# Replacements in an antibody Fv against an actinomycete N-acetyltransferase

Target, an N-acetyltransferase from Actinomycetes: MRGYGLWALEHRGSGAFLGFTGLAPMPVGVPGAGGVEVGWRLAREAWGQGYATEAAKAALAVAFDELRLDEVNSITAVLNAPSRAVMVRLGMTLSDEFEHPRIAAGSPLRPHVRYLLARPEH

Starting Fv, numbered sequentially along each chain: VH: EVKLQESGGGLVQPGGSMKLSCVASGFDFSDFAMSWVRQSPEKGLEWVAEIDIELYGYATHYAESVKGKFIISRDDSKSRLYLQMNSLRAEDTGIYYCVLQGLFLPVFGYWGQGTSVTVSS VL: DIQLTQSPAFMAASPGEKVTITCSVSSSVNKAFLHWYQQKSETSPKPWIYGTRILVSGVPVRFSGSGSGTSYSLTISSMEAEDAATYYCQQVAQPPRTFGGGTKLEIK

Co-folded model of the target and the binder:
Amino acid sequence: MRGYGLWALEHRGSGAFLGFTGLAPMPVGVPGAGGVEVGWRLAREAWGQGYATEAAKAALAVAFDELRLDEVNSITAVLNAPSRAVMVRLGMTLSDEFEHPRIAAGSPLRPHVRYLLARPEH
Amino acid sequence: EVKLQESGGGLVQPGGSMKLSCVASGFDFSDFAMSWVRQSPEKGLEWVAEIDIELYGYATHYAESVKGKFIISRDDSKSRLYLQMNSLRAEDTGIYYCVLQGLFLPVFGYWGQGTSVTVSS
Amino acid sequence: DIQLTQSPAFMAASPGEKVTITCSVSSSVNKAFLHWYQQKSETSPKPWIYGTRILVSGVPVRFSGSGSGTSYSLTISSMEAEDAATYYCQQVAQPPRTFGGGTKLEIK
């Protein structure tokens, strides 16, 4: 990743924009509020290439090695299988199931999960 | 190369109005939240307002000191950020900076040179 | 709103002195979202230390940052003339993205 690696992803060989990854505050009103979340948003043409996992690993390295955080969160809808798969590949574990306070009751998207990764001891 | 250039400042009477503009280049403006930050000798740096991207409904937040009298807006097709300032008072005097709000740990990474606003009788 | 109080507002230091600037935060914030900026006369502020302790590329290693919760600091291990500037802390954990009042540091 280039100088944009902290907030923008670019394919090294082509220079094409691939998306974003980052560390941001956890939303208010969810389990883990006040903590840090890792997230990603890829351009559609970048999907399915493993870039989300690669990007998130780089952000987690900053979180643990440079920022010295004790843990990092990620949240998504229960139904978001692709994002949950990325969280599992990163070694995150399911910590909470909750109803997102800003999503209407009865919506299939309201059930959410929080995954958690603690700083490696070694 | 990221560039931000503010304009529209000047002298204005108390109670008056003024609209600031910021032209952005060197990045995809529509992908980033933007902020206005002002500076005066008395208060130093003061965050004024922010506006998010279209994906998040252009959500806005304001400092309490300007809520109800300043309006932040953006035009993604022109890569421009705006600040409409109404009911101006002497304490609104300062240099107003356009700021690109980073996506990572939202560091305020890139600042314009600023435009001077003086509210005086 | 989260208020940030910097201390001192002004100080002068001789070459080689250790300098410590503090930032008190009215409500606890995650240290990942506490940043420091340096500003010299007639220029815009620039990022200096982010996430409490990570130096921006090009910042001399004599600078360091520390803290958590409600108490943070920026330290210069040995003052140099080029370090004379105003330093601001900022929290970005939530809007308003408030700044401290600044610390003006001069060389003796």

All structures and binding effects here are predictions, and experiments might show otherwise.

## Phenylalanine in place of VL Ile54

VL Ile54, in CDR-L2, rests against target helix residues Glu66 and Leu67. With phenylalanine, predicted affinity is lower. The ring keeps both contacts, but CDR-L1 loses its packing on target Leu69, so the extra bulk may unsettle neighboring loops.

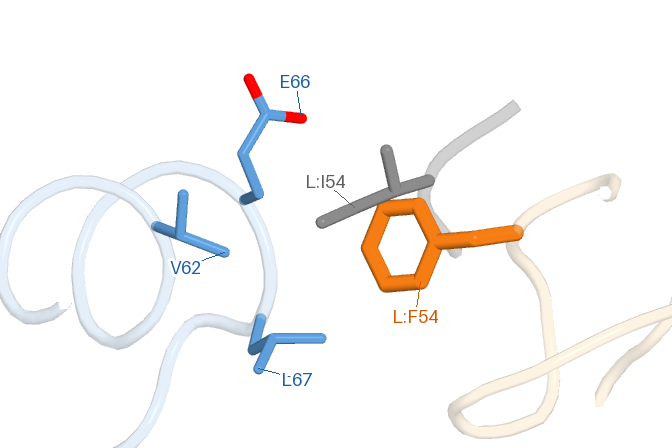
Phenylalanine (orange) in place of VL Ile54 (gray), with target Val62, Glu66 and Leu67 (blue). Each close-up shows one of several predicted models, with close polar atoms joined by dashes; a bond that most other predictions lack is treated as absent in the text.

## Valine in place of VH Tyr56, phenylalanine in place of VL Ile54

The same phenylalanine is paired with a replacement at VH Tyr56, a CDR-H2 residue without stable target contacts. The calculation strongly disfavors this mutant. No reliable binding geometry emerges. Valine apparently adds to the penalty, though the contacts do not reveal why.

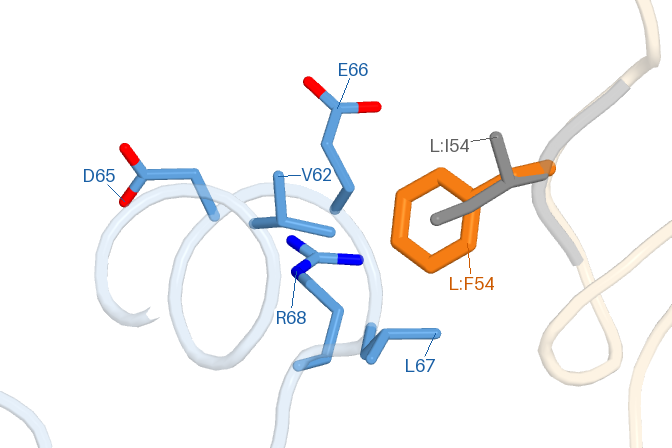
Phenylalanine at VL 54, overlaid on the earlier pose, near target Glu66, Leu67 and Arg68.

## Leucine in place of VL Tyr50

This framework tyrosine makes no lasting contact with the target. Leucine is predicted to be neutral. It reaches target Tyr4, to no evident advantage.

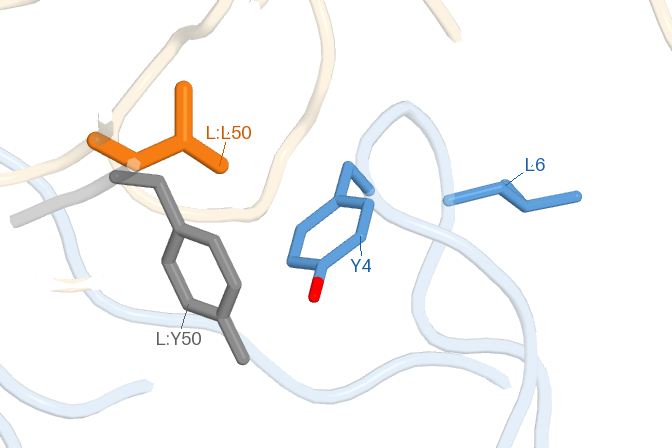
Leucine at VL 50, with target Tyr4 and Leu6.

## Leucine in place of VH Asp31

VH Asp31, in CDR-H1, lies against target Phe20. Predicted affinity is essentially unchanged with leucine. The new side chain only grazes target Arg41, suggesting that the original contact contributes little.

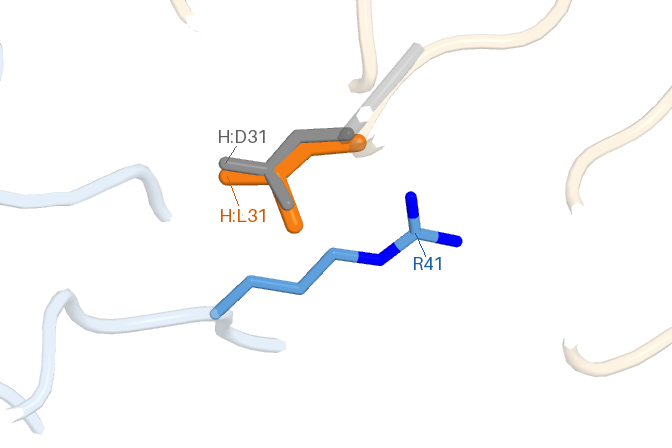
Leucine at VH 31 near target Arg41, with the old binder overlaid on the new pose.

## Tyrosine in place of VH Phe32

Neighboring VH Phe32 also touches target Phe20. The calculation is indifferent to tyrosine here. The ring retains that contact and reaches target Leu6, so there seems to be room for a hydroxyl.

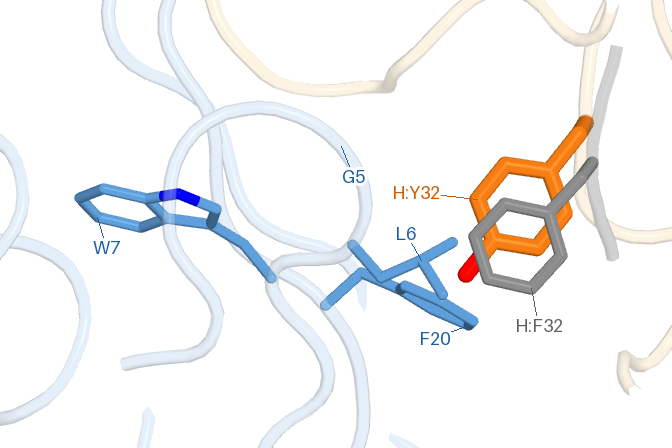
Tyrosine at VH 32, with target Leu6, Trp7 and Phe20.

## Tyrosine in place of VH Ile53, leucine in place of VH Pro106

VH Ile53 skims target Arg41, and VH Pro106, in CDR-H3, skims target Leu23. Together the replacements are predicted to be neutral. The tyrosine hydrogen-bonds to Arg41 and the leucine meets target Pro25, but VL Lys31 loses its packing on target Leu69, perhaps offsetting these gains.

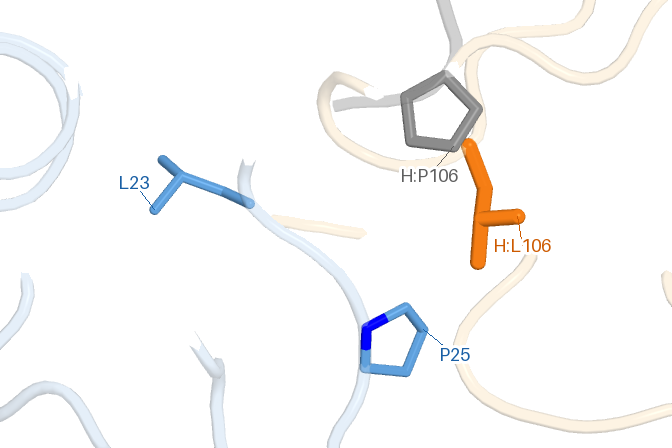
Leucine at VH 106, with target Leu23 and Pro25.

## Valine in place of VH Leu105, isoleucine in place of VL Ala32

VH Leu105 forms a main-chain hydrogen bond with target Leu23 and packs against that residue and Leu67, while VL Ala32 touches target Leu69. This mutant is predicted to diminish binding severely. The Fv finds no dependable pose. Both new residues branch close to the backbone and may fit poorly, but their effects cannot be separated.

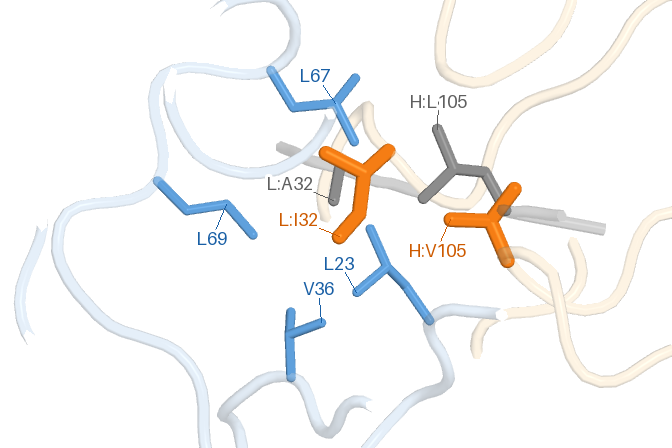
Valine at VH 105 and isoleucine at VL 32, with target Leu23, Val36, Leu67 and Leu69.

## Arginine in place of VL Asn30

VL Asn30, in CDR-L1, brushes target Gly34, Gly35, Val36 and Leu69. Arginine is predicted to be deleterious. It hydrogen-bonds to the Gly34 backbone, but VL Lys31 and Ala32 both lose Leu69. Accommodating the long side chain probably costs more than the bond returns.

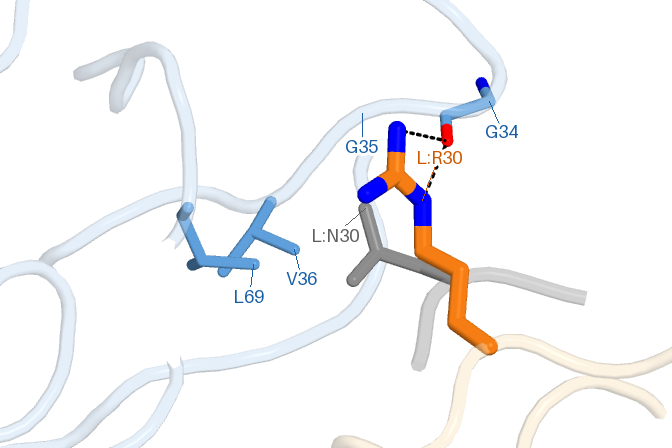
Arginine at VL 30, with target Gly34, Gly35, Val36 and Leu69.

## Serine in place of VH Tyr56, leucine in place of VL Ala32

VH Tyr56 has no steady partner, whereas VL Ala32 sits against target Leu69. Predicted affinity is lower for this pair. The serine remains unengaged and the leucine adds target Leu67, yet VH Leu105 stops packing against target Leu23 and VL Lys31 against Leu69. Crowding is plausible, although either replacement could be responsible.

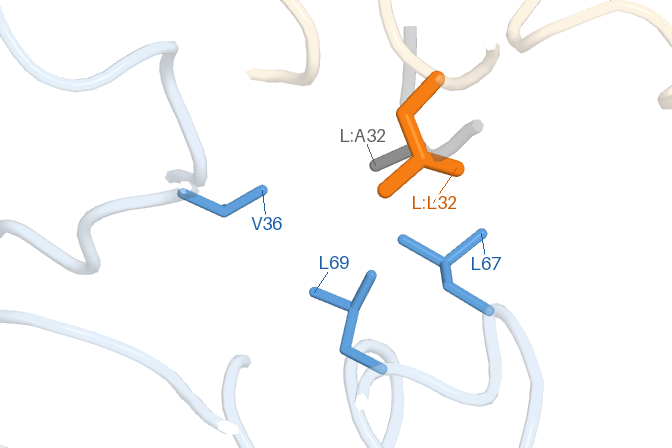
Leucine at VL 32, with target Val36, Leu67 and Leu69.

## Serine in place of VH Asp31, arginine in place of VL Asn30

Here the aspartate on target Phe20 changes along with the asparagine beside target Gly34. The mutant is disfavored by the calculation. The serine's backbone hydrogen-bonds to target Arg41, but arginine repeats its earlier pattern, bonding to Gly34 while its neighbors release target Leu69. That makes it the likelier cause.

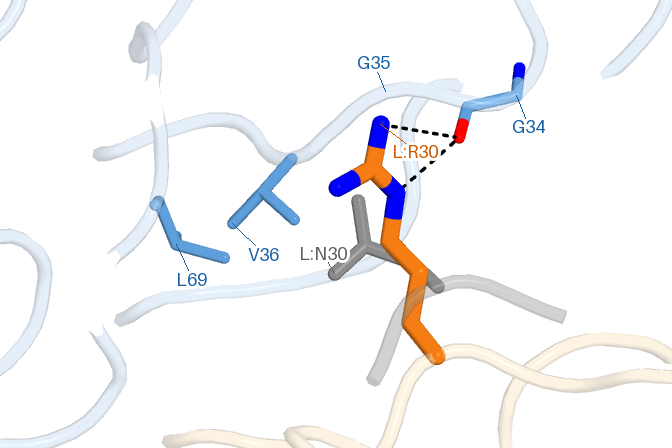
Arginine at VL 30, with target Gly34, Val36 and Leu69.

## Tyrosine in place of VH Phe32, glutamine in place of VH Leu103

Both original residues, one in CDR-H1 and one in CDR-H3, lean on target Phe20. The combination is predicted to boost binding and becomes the best design so far. Tyrosine again adds target Leu6, while glutamine only lightly contacts target Gly5, Phe20, Gly22 and Leu23. Since tyrosine alone is neutral, glutamine probably matters, alone or with it, though these contacts do not explain the gain.

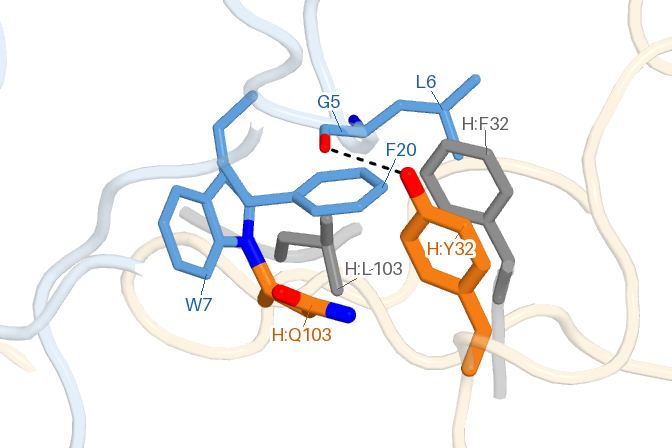
Glutamine at VH 103 and tyrosine at VH 32, with target Gly5, Leu6, Trp7 and Phe20.

## Methionine in place of VL Lys31

VL Lys31 hydrogen-bonds to the backbone of target Arg68 and lies along Leu69. With methionine, predicted affinity is far lower. The Fv shifts, methionine hardly reaches target Leu67, and VL Ala32 loses Leu69. Methionine has similar length but cannot donate a side-chain hydrogen bond, which likely removes an anchor.

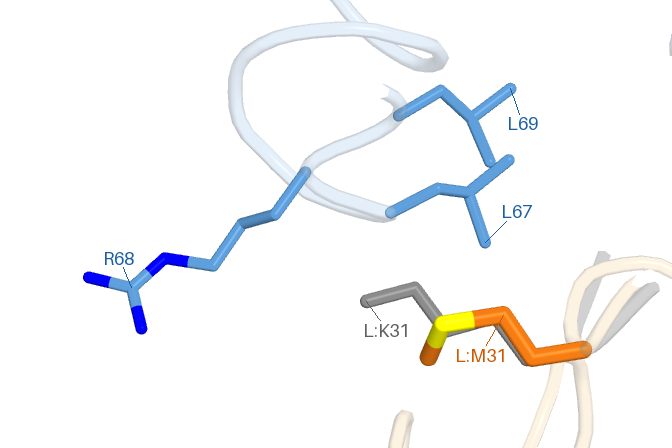
Methionine at VL 31, with target Leu67, Arg68 and Leu69.

## Isoleucine in place of VH Phe104, valine in place of VL Ile54

VH Phe104 contacts target Trp7, Gly22, Leu23 and Val62, and VL Ile54 contacts target Glu66 and Leu67. Predicted affinity is higher, making this the best design so far.

The Fv resettles. VH Ile104 packs against target Tyr4, Leu23, Ala58, Ala59 and Val62, and takes over the main-chain bond to Leu23 from VH Leu105. The valine keeps Leu67, while VH Leu55 and Tyr56 engage target Gly19, Phe20 and Arg41. Smaller hydrophobic side chains may allow a closer fit, but neither replacement is tested alone.

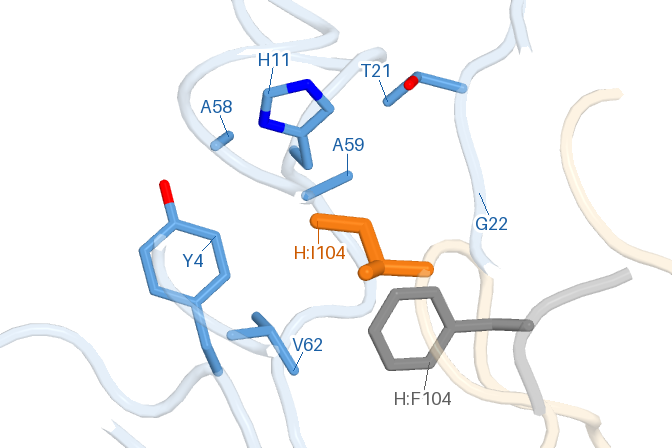
Isoleucine at VH 104, with target Tyr4, Ala58, Ala59 and Val62.

## Arginine in place of VL Lys31

In the shifted pose, VL Lys31 has no persistent target contact. Arginine is predicted to be beneficial and joins the best design so far. It hydrogen-bonds to the backbones of target Leu67 and Arg68. Its longer reach and branched donor group probably suit the carbonyls at this helix end, consistent with the methionine result.

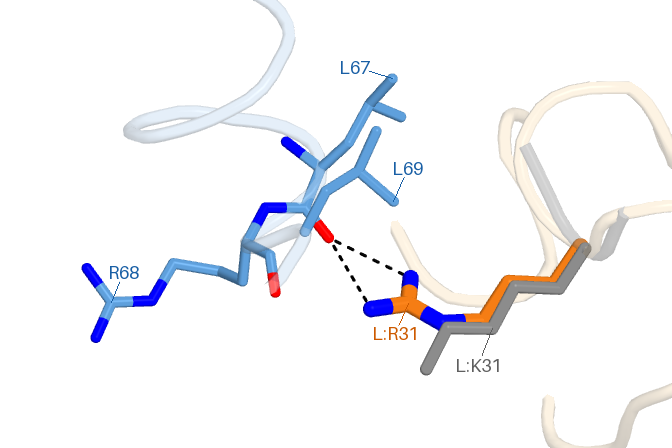
Arginine at VL 31, with target Leu67, Arg68 and Leu69.

## Arginine in place of VH Asp31, glutamine in place of VL Tyr50

VH Asp31 now touches target Ala8 and Phe17, while VL Tyr50 packs against target Tyr4 and Leu67 and hydrogen-bonds to Glu66. These replacements are predicted to diminish binding. Arginine gains a salt bridge to target Glu10 and a bond to the Gly15 backbone. Glutamine hydrogen-bonds to Tyr4 but gives up Glu66 and Leu67. That loss may outweigh the gains, although the two effects are not separated.

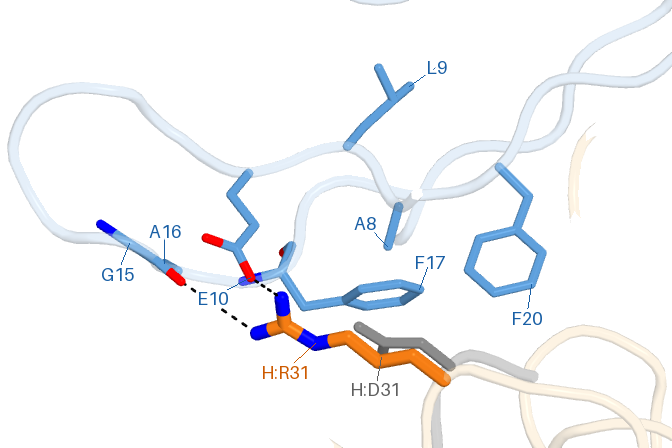
Arginine at VH 31, with target Ala8, Glu10, Gly15 and Phe17.

## Glutamine in place of VH Ile104, glycine in place of VL Ala32

VH Ile104 nestles among target Leu23, Ala58, Ala59 and Val62, while VL Ala32 grazes target Val36, Leu67 and Leu69. This mutant is strongly disfavored by the calculation. The pose moves, and glutamine leaves the helix to hydrogen-bond with the backbones of target Thr21 and Leu23. Polar bonds probably compensate poorly for lost hydrophobic packing, and glycine may also loosen CDR-L1.

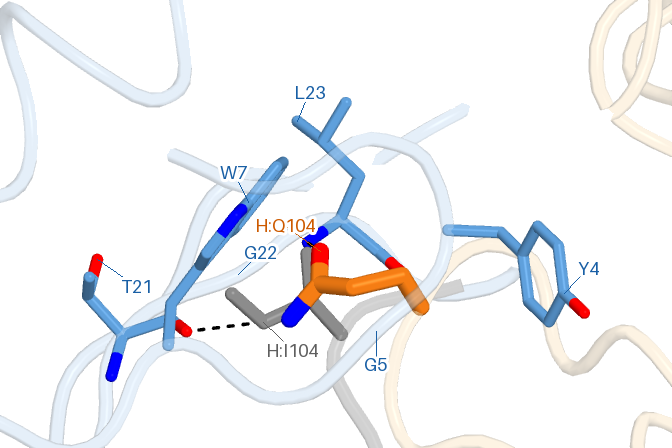
Glutamine at VH 104 near target Tyr4, Trp7, Thr21 and Leu23, with the old binder overlaid on the new pose.

## The resulting design and what the target wants

The overall best carries VH Tyr32, Gln103 and Ile104 with VL Arg31 and Val54. Its interface is confidently modelled, and its predicted binding is far better than that of the starting Fv.

Its sequence: VH: EVKLQESGGGLVQPGGSMKLSCVASGFDFSDYAMSWVRQSPEKGLEWVAEIDIELYGYATHYAESVKGKFIISRDDSKSRLYLQMNSLRAEDTGIYYCVLQGQILPVFGYWGQGTSVTVSS VL: DIQLTQSPAFMAASPGEKVTITCSVSSSVNRAFLHWYQQKSETSPKPWIYGTRVLVSGVPVRFSGSGSGTSYSLTISSMEAEDAATYYCQQVAQPPRTFGGGTKLEIK

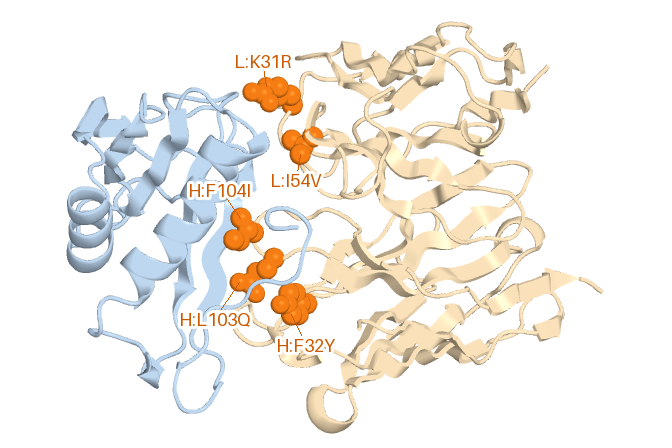
The whole complex, with the target pale blue, the Fv pale orange and side chains that differ from the start as orange spheres.

The predictions favor a compact hydrophobic residue at VH 104, against target Ala58, Ala59 and Val62, with its backbone bonded to target Leu23. They also favor a long hydrogen-bond donor at VL 31, preferably arginine, facing the backbone of target Leu67 and Arg68.

Around these anchors, VH Gln103 and Tyr32 hydrogen-bond to the target Trp7 backbone, and VH Leu55 and Tyr56 cover the strand surface around target Phe20 and Arg41. VH Leu105, VL Tyr50 and a small aliphatic residue at VL 54 surround target Leu67.

The calculations argue against arginine at VL 30, methionine at VL 31 and phenylalanine at VL 54. Mutants that replace VH Tyr56 or VL Ala32, or make VH 104 polar, are also disfavored, though each carries another change. New polar contacts are not predicted to pay when existing packing is lost to make them.